Target, single-stranded DNA-binding protein from Acidihalobacter ferrooxydans (possibly one domain of it): MQIFMAMGHLGKDPEVKYLNSGSAVVNFSLATSKKWTDKNTGERMERTEWHRMVAFNKLAEVIGEYCHKGSKIFIRGELQTRKWTDKDGQDRYTTEIVVNEMEFAGGGSSGQSDPQQRPQRSSSRPQQSRPQQQPEPAGMPDFDDDVPF

Starting design, a 94-residue minibinder: SPFFDDPDEALFTFAAFLNQGNKEDAVEVMALYLADYALERDPSLLPHRERMRELLIERFREVLEENPEDSPEELFNKFVEALDEVIAQVAAAQ

The two are predicted to dock like this:
């Protein structure tokens, strides 16, 4: 048994596709980031990893209906690695995630996430500091996580 | 717009369906991808889109059955060869 977990932001609007059987499929990318301050220069640093993902059926439909570019979600899934050989005879490995579960992570608060999450906010998460602000806070969109696109 | 943005999306989705034992959806995914790929390269095939998808699904099902131990990459190469045959078939028979 293996479990992969990540929290991050969608890189583009997800587009759900349907097969003749009625199966739904969505392929998307999720950006996760790590931020720190370089102790030698004092500058803020950020590293982003992109994860390619696929979801199926009801989960795909939920993702397609409620997520958009920049949506912050938590996922749990499984790694799937393909092994292939390039022209030079060298083995290459490609790893992607089959998503099993998803939860909205934007806004943080479970009860009050507005469907459009306008921010507001200010809020919805009271204990979180609010805002501010070095970020320029979420005016409208869920930009405050304008990690890379 | 195409069903998949790139071949890695298509091949990954195909492999995920195979790992679930869902052979029919796996075959359809590849047929949809490769038919759209052909249409992008030759728009004159557009009137044959549905016929190509049907023929590709049937042919890819055979390839999968004939090659039960092939990797997804090996199967993909055989699917590309079958695409060329199906294109010639629909172009000739109309």
């Amino acid at each position: 048994m293996q479990i992969f977990m990540a929290m991050g932001h969608l890189g583009k609007d997800p587009e759900v596709k349907y097969l003749n059987s009625g199966s739904a499929v969505v392929n998307f990318s999720l950006a996760t980031s790590k931020k720190w301050t370089d102790k030698n220069t004092g500058e803020r640093m950020e590293r982003t990893e992109w994860h390619r993902m696929v979801a199926f059926n009801k989960l795909a439909e939920v993702i397609g209906e409620y997520c958009h570019k920049g949506s912050k979600i938590f996922i749990r899934g499984e790694l799937q690695t393909r092994k292939w050989t390039d022209k030079d005879g060298q083995d290459r490995y490609t790893t992607e995630i089959v998503v099993n579960e998803m939860e909205f992570a934007g806004g943080g608060s479970s009860g009050q996430s507005d469907p459009q999450q306008r921010p507001q906010r200010s809020s919805s998460r009271p204990q979180q500091s609010r805002p501010q602000q070095q970020p320029e806070p979420a005016g409208m969109p869920d930009f405050d996580d304008d990690v890379p696109f | 717009s195409p069903f998949f943005d790139d071949p890695d999306e298509a091949l990954f989705t195909f492999a995920a369906f195979l790992n679930q034992g869902n052979k029919e959806d796996a075959v359809e995914v590849m047929a949809l991808y490769l038919a759209d790929y052909a249409l992008e390269r030759d728009p004159s095939l557009l009137p044959h889109r549905e016929r190509m998808r049907e023929l590709l699904i049937e042919r890819f099902r055979e390839v999968l059955e004939e090659n039960p131990e092939d990797s997804p990459e090996e199967l993909f190469n055989k699917f590309v060869e079958a695409l060329d045959e199906v294109i010639a078939q629909v172009a000739a028979a109309q």

The site lies mostly on the target's strands. It offers nonpolar side chains (Leu19, Val25, Phe56, Trp84), positive charges (Lys12, Lys17, Arg52, Arg82) and hydrogen-bonding groups (Asn20, Ser21, Ser23, Asn27, Gln80).

All structures and binding effects here are computed, not measured. Each design mutates the binder and is compared with the current lead, initially the starting design.

## Design 1

Problem: In the binder's opening loop, Ser1 grazes target Glu15, Phe4 rests on Asn27, and Asp6 forms a salt bridge with Arg52. What follows from Ser1 to Gln, Phe4 to Ile and Asp6 to Lys?

Solution: Predicted binding is reduced. Gln1 and Ile4 only brush target Arg52, and Lys6 finds no steady partner. The pose shifts, and binder Phe3 leaves target Lys17 and Leu19. Reversing a charge beside Arg52 may contribute.

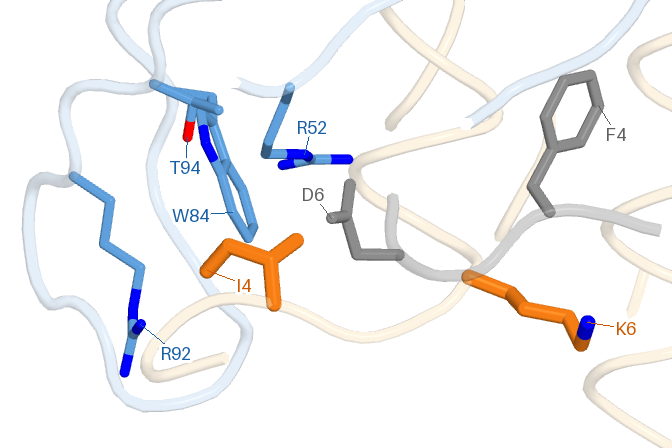
Phe4 to Ile and Asp6 to Lys near target Arg52, with old side chains gray, new ones orange and target residues blue. Throughout, dashed lines are the polar contacts of just the one model drawn; only those that persist from model to model count as bonds in the text.

## Design 2

Problem: Ala15 in helix 1 touches target Arg82. Asp25 in helix 2 meets Leu19 and hydrogen-bonds to Ser21 and Ser23. How do Ala15 to Gln and Asp25 to Ile fare?

Solution: Predicted binding is greatly reduced, with no reliable pose. Isoleucine cannot hydrogen-bond to the serines, and glutamine may crowd Arg82.

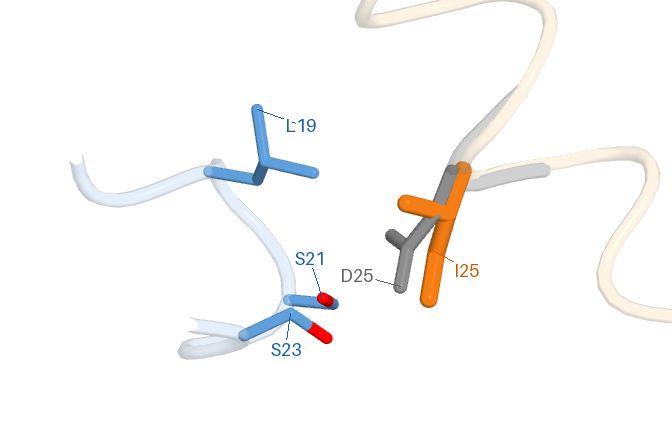
Asp25 to Ile beside target Leu19, Ser21 and Ser23.

## Design 3

Problem: Val63 in helix 3 has no steady target contact. Does Val63 to Ile matter?

Solution: Predicted binding is essentially unchanged. Ile63 also stays clear of the target, though binder Phe4 loses contact with target Asn27. The lead stands.

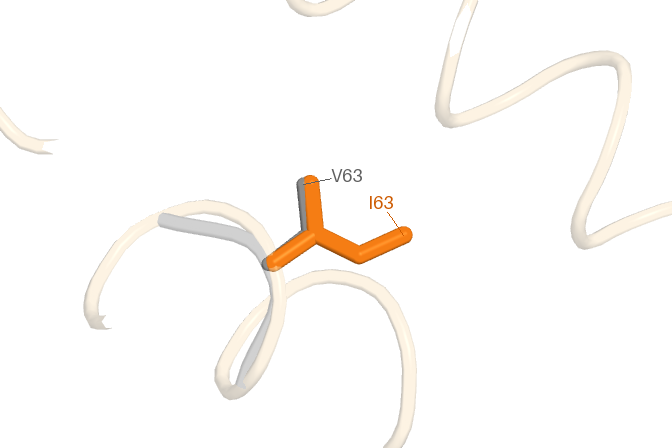
Val63 to Ile, with no target residue close enough to draw.

## Design 4

Problem: Loop residue Phe3 lies against target Lys17 and Leu19, with a backbone hydrogen bond to Lys17. Thr13 in helix 1 touches Val25 and Phe56 and hydrogen-bonds to Asn27. What about Phe3 to Lys with Thr13 to Tyr?

Solution: The predicted effect is strongly negative, leaving no trustworthy pose. Tyrosine may be too bulky here, or the new lysine may repel target Lys17.

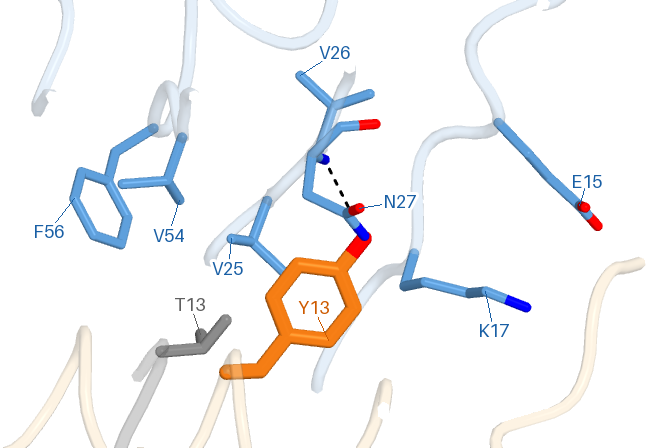
Thr13 to Tyr among target Val25, Asn27 and Phe56.

## Design 5

Problem: Glu66 in helix 3 lacks a steady target partner. What does Glu66 to Ala do?

Solution: Predicted binding is about the same, probably because alanine likewise makes no steady contact. The lead stays.

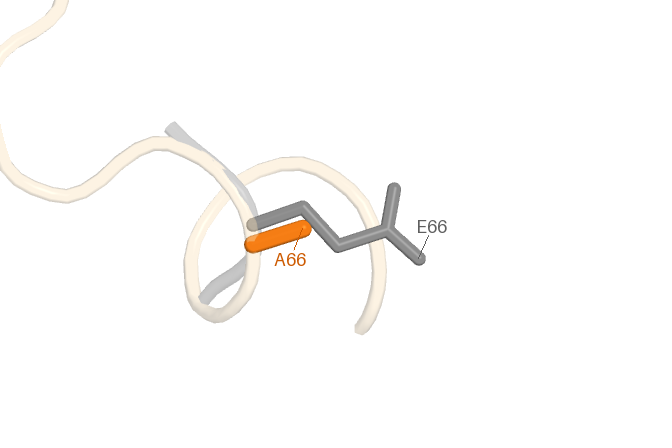
Glu66 to Ala, with no target residue in drawing range.

## Design 6

Problem: Glu73 in helix 4 rests against target Trp84. What happens with Glu73 to Gln?

Solution: Predicted binding is effectively unchanged, so the lead remains. Gln73 only skims target Arg82, Lys83 and Trp84, while binder Gln20 gains contact with target Phe56. The negative charge seems dispensable.

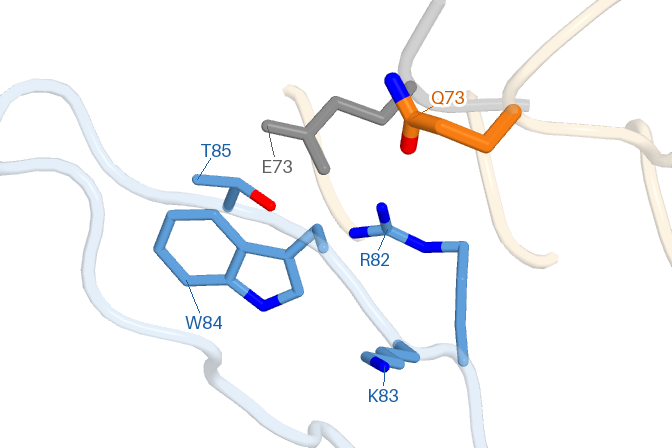
Glu73 to Gln near target Arg82, Lys83 and Trp84.

## Design 7

Problem: Glu9 in helix 1 touches target Asn27. How does Glu9 to Thr compare?

Solution: The predicted effect is neutral, and the mutation is not kept. Thr9 retains that contact and hydrogen-bonds to target Arg52. Losses elsewhere, including binder Asp5's salt bridge to target Lys12, may offset the gain.

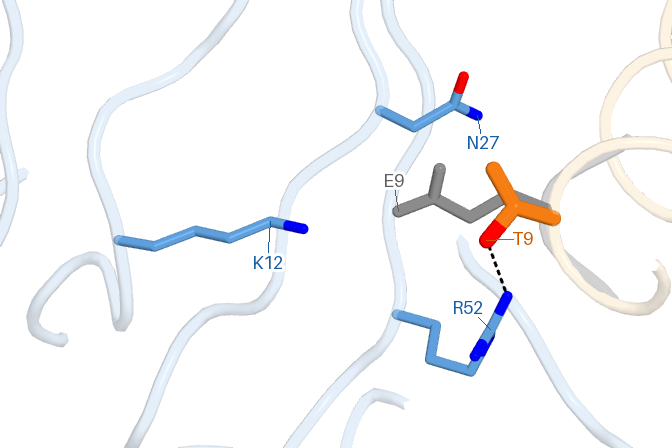
Glu9 to Thr with target Lys12, Asn27 and Arg52.

## Design 8

Problem: Ala15 meets target Arg82, and Asp25 meets Leu19, Ser21 and Ser23. What comes of Ala15 to Phe and Asp25 to Tyr?

Solution: Predicted binding is sharply reduced, and the binder cannot be placed reliably. As in Design 2, added bulk or lost serine hydrogen bonds could be responsible; neither position is tested alone.

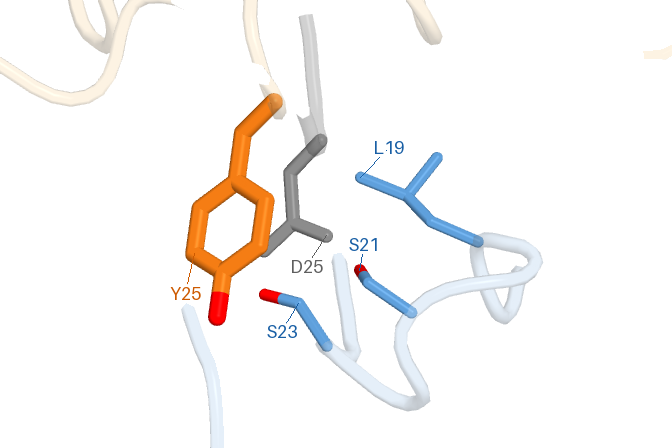
Asp25 to Tyr beside target Leu19, Ser21 and Ser23.

## Design 9

Problem: Phe3 contacts target Lys17 and Leu19, Phe4 contacts Asn27, and Phe17 in helix 1 covers Leu19, Val25 and Phe56. What is the effect of Phe3 to Pro, Phe4 to Tyr and Phe17 to Val?

Solution: The predicted effect is strongly negative, and the pose is uncertain. Valine probably covers less of the nonpolar patch, while proline lacks a backbone NH and may distort the loop.

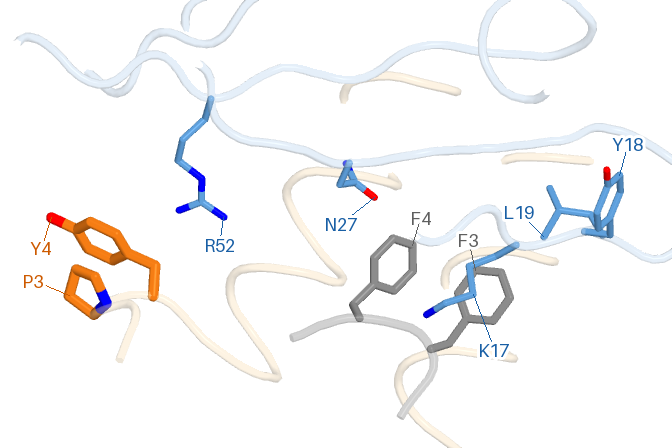
Phe3 to Pro and Phe4 to Tyr near target Lys17, Leu19 and Asn27.

## Design 10

Problem: Thr13 sits against target Val25 and Phe56, hydrogen-bonding to Asn27. What does Thr13 to Met alone do?

Solution: Predicted binding is greatly reduced, with no dependable pose. This isolates position 13. Methionine, like tyrosine earlier, is larger and lacks threonine's closely held hydroxyl, suggesting a tight, partly polar spot.

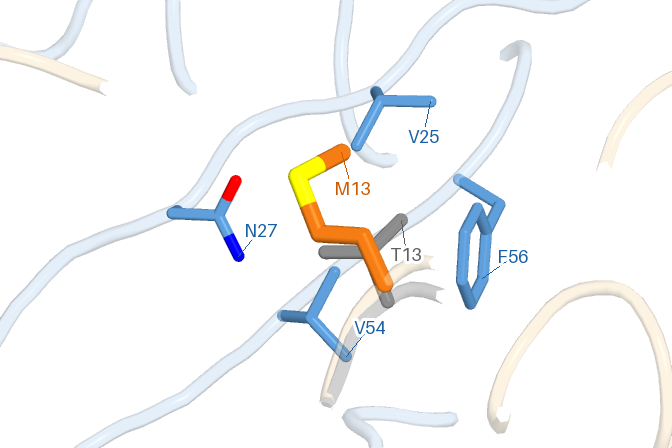
Thr13 to Met among target Val25, Asn27, Val54 and Phe56.

## Design 11

Problem: Glu9 touches target Asn27, and Val29 in helix 2 touches Leu19. How do Glu9 to Lys and Val29 to Ile perform?

Solution: The predicted effect is heavily negative, and no convincing pose emerges. Since neutral threonine is tolerated at 9, lysine may be repelled by target Lys12 and Arg52. Isoleucine could also crowd Leu19.

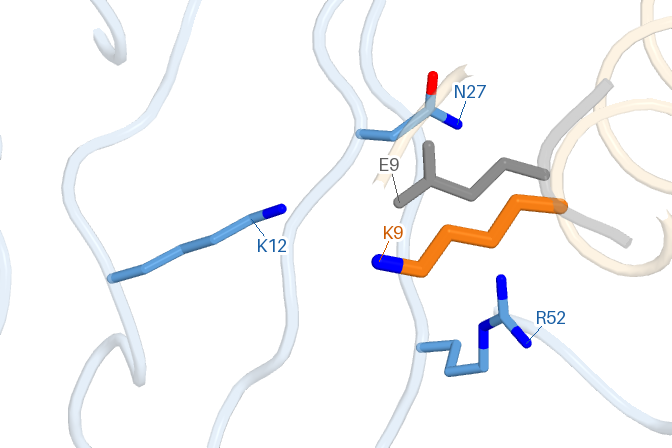
Glu9 to Lys near target Lys12, Asn27 and Arg52.

## Design 12

Problem: In helix 1, Glu9 touches target Asn27 and Ala16 touches Phe56. Phe12 contacts Val54, Gln80, Glu96, Ile97 and Val98, with a backbone hydrogen bond to Gln80. What follows from Glu9 to Ser, Phe12 to Lys and Ala16 to His?

Solution: Predicted binding is much reduced, without a credible pose. Histidine may crowd target Phe56, or lysine may be unwelcome near target Arg82.

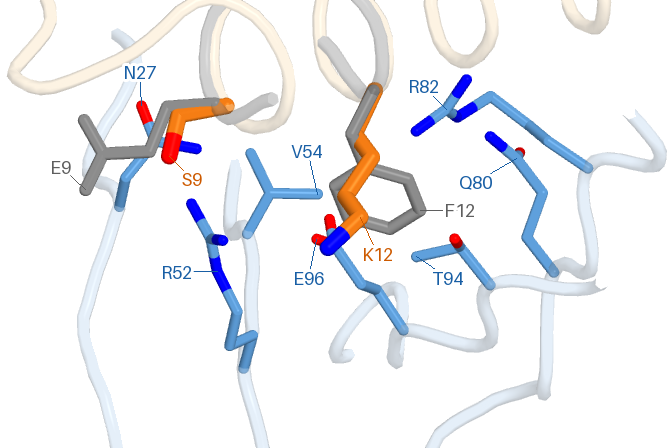
Phe12 to Lys and Glu9 to Ser near target Asn27, Gln80, Arg82 and Glu96.

## Design 13

Problem: Phe3 meets target Lys17 and Leu19, Asp6 pairs with Arg52, and Glu9 meets Asn27. What about Phe3 to Tyr, Asp6 to Ser and Glu9 to Pro?

Solution: Predicted binding is reduced, and the pose is unreliable. Serine cannot form the salt bridge, and proline may disturb helix 1.

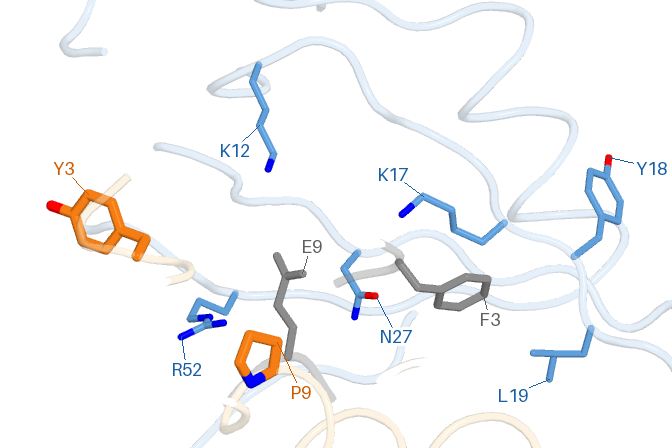
Phe3 to Tyr and Glu9 to Pro near target Lys17, Leu19 and Asn27.

## Design 14

Problem: Glu28 in helix 2 touches target Leu19 and Asn20, hydrogen-bonding to Asn20's backbone and side chain. Ala82 in helix 4 has no steady target contact. How do Glu28 to Asp and Ala82 to Gln fare?

Solution: Predicted binding is improved, making this the current lead. Asp28 keeps all but the bond to Asn20's side chain, and Gln82 gains no partner. Binder Phe3 loses its Lys17 hydrogen bond and Leu19 contact. The contacts do not explain the gain.

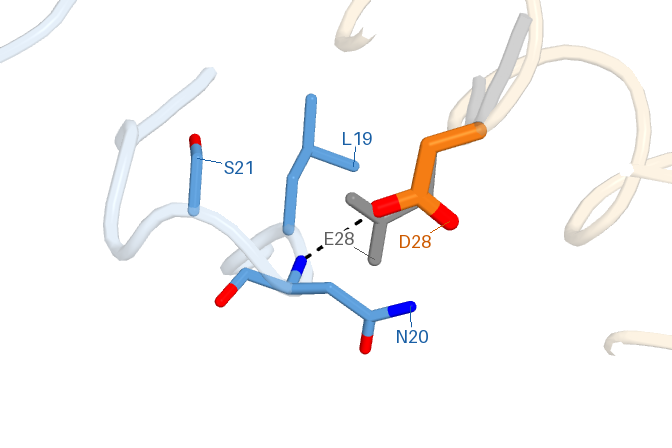
Glu28 to Asp beside target Leu19, Asn20 and Ser21.

## Design 15

Problem: In the current lead, Leu11 of helix 1 rests against target Arg82. What does Leu11 to Met do?

Solution: The predicted effect is positive, and Met11 is carried forward. It still touches Arg82, while binder Phe3 recovers its lost contacts and binder Arg53 hydrogen-bonds to target Asn20. Flexible methionine may let the binder settle better.

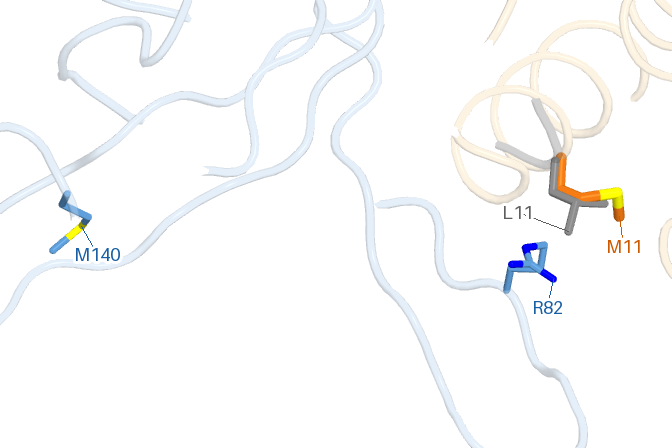
Leu11 to Met with target Arg82 and Met140.

## Design 16

Problem: Phe12 now touches target Arg82, Thr94, Thr95 and Glu96, its backbone still bonded to Gln80. Glu66 has no steady partner, and Glu73 meets Trp84. What results from Phe12 to Gly, Glu66 to Ala and Glu73 to Asp?

Solution: Predicted binding is improved, and all three mutations are kept. Gly12 retains only the backbone bond, Ala66 stays clear of the target, and Asp73 still meets Trp84. Binder Asp8 gains close contact and a salt bridge with target Arg52. Removing the ring may let helix 1 sit closer, but no mutation can take sole credit.

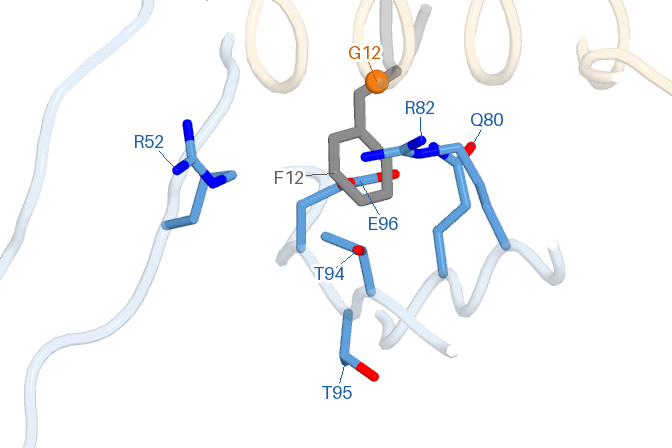
Phe12 to Gly near target Arg52, Gln80, Arg82 and Glu96.

## What this target wants

Design 16 is the best overall, with a confidently modelled interface and predicted binding greatly improved over the start.

Final sequence: SPFFDDPDEAMGTFAAFLNQGNKEDAVDVMALYLADYALERDPSLLPHRERMRELLIERFREVLEANPEDSPDELFNKFVEQLDEVIAQVAAAQ

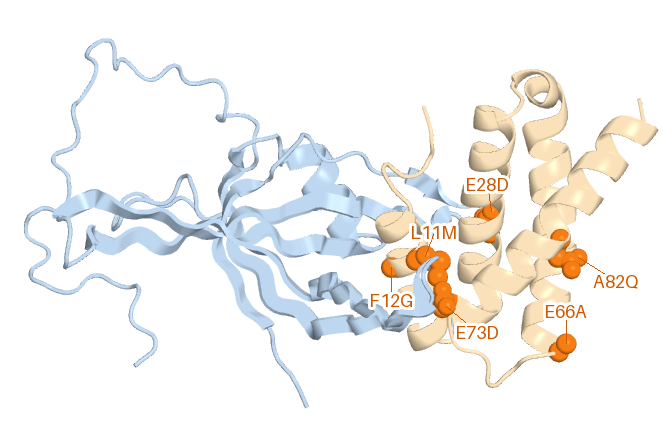
The final complex, target pale blue and binder pale orange, with side chains that differ from the start as orange spheres.

The predictions favor nonpolar cover for target Leu19, Val25 and Phe56, supplied by binder Phe3, Phe17 and Val29. Binder Thr13 has the clearest support, as a small hydroxyl-bearing residue reaching target Asn27. Acidic binder residues at 5, 6, 8 and 9 complement target Lys12, Arg52 and Arg82, while binder Asp25 and Asp28 hydrogen-bond to target Ser21, Ser23 and Asn20.

Along helix 1, the predictions favor methionine at 11 and accommodate glycine at 12, whose backbone bonds to target Gln80. Binder positions 63, 66 and 73 tolerate the changes tried. The predictions argue against enlarging Thr13 and, on evidence from combined mutations only, against bulk at 15 or 16, shrinking Phe17, replacing Asp25 with larger uncharged residues, or putting lysine near the target's positive charges.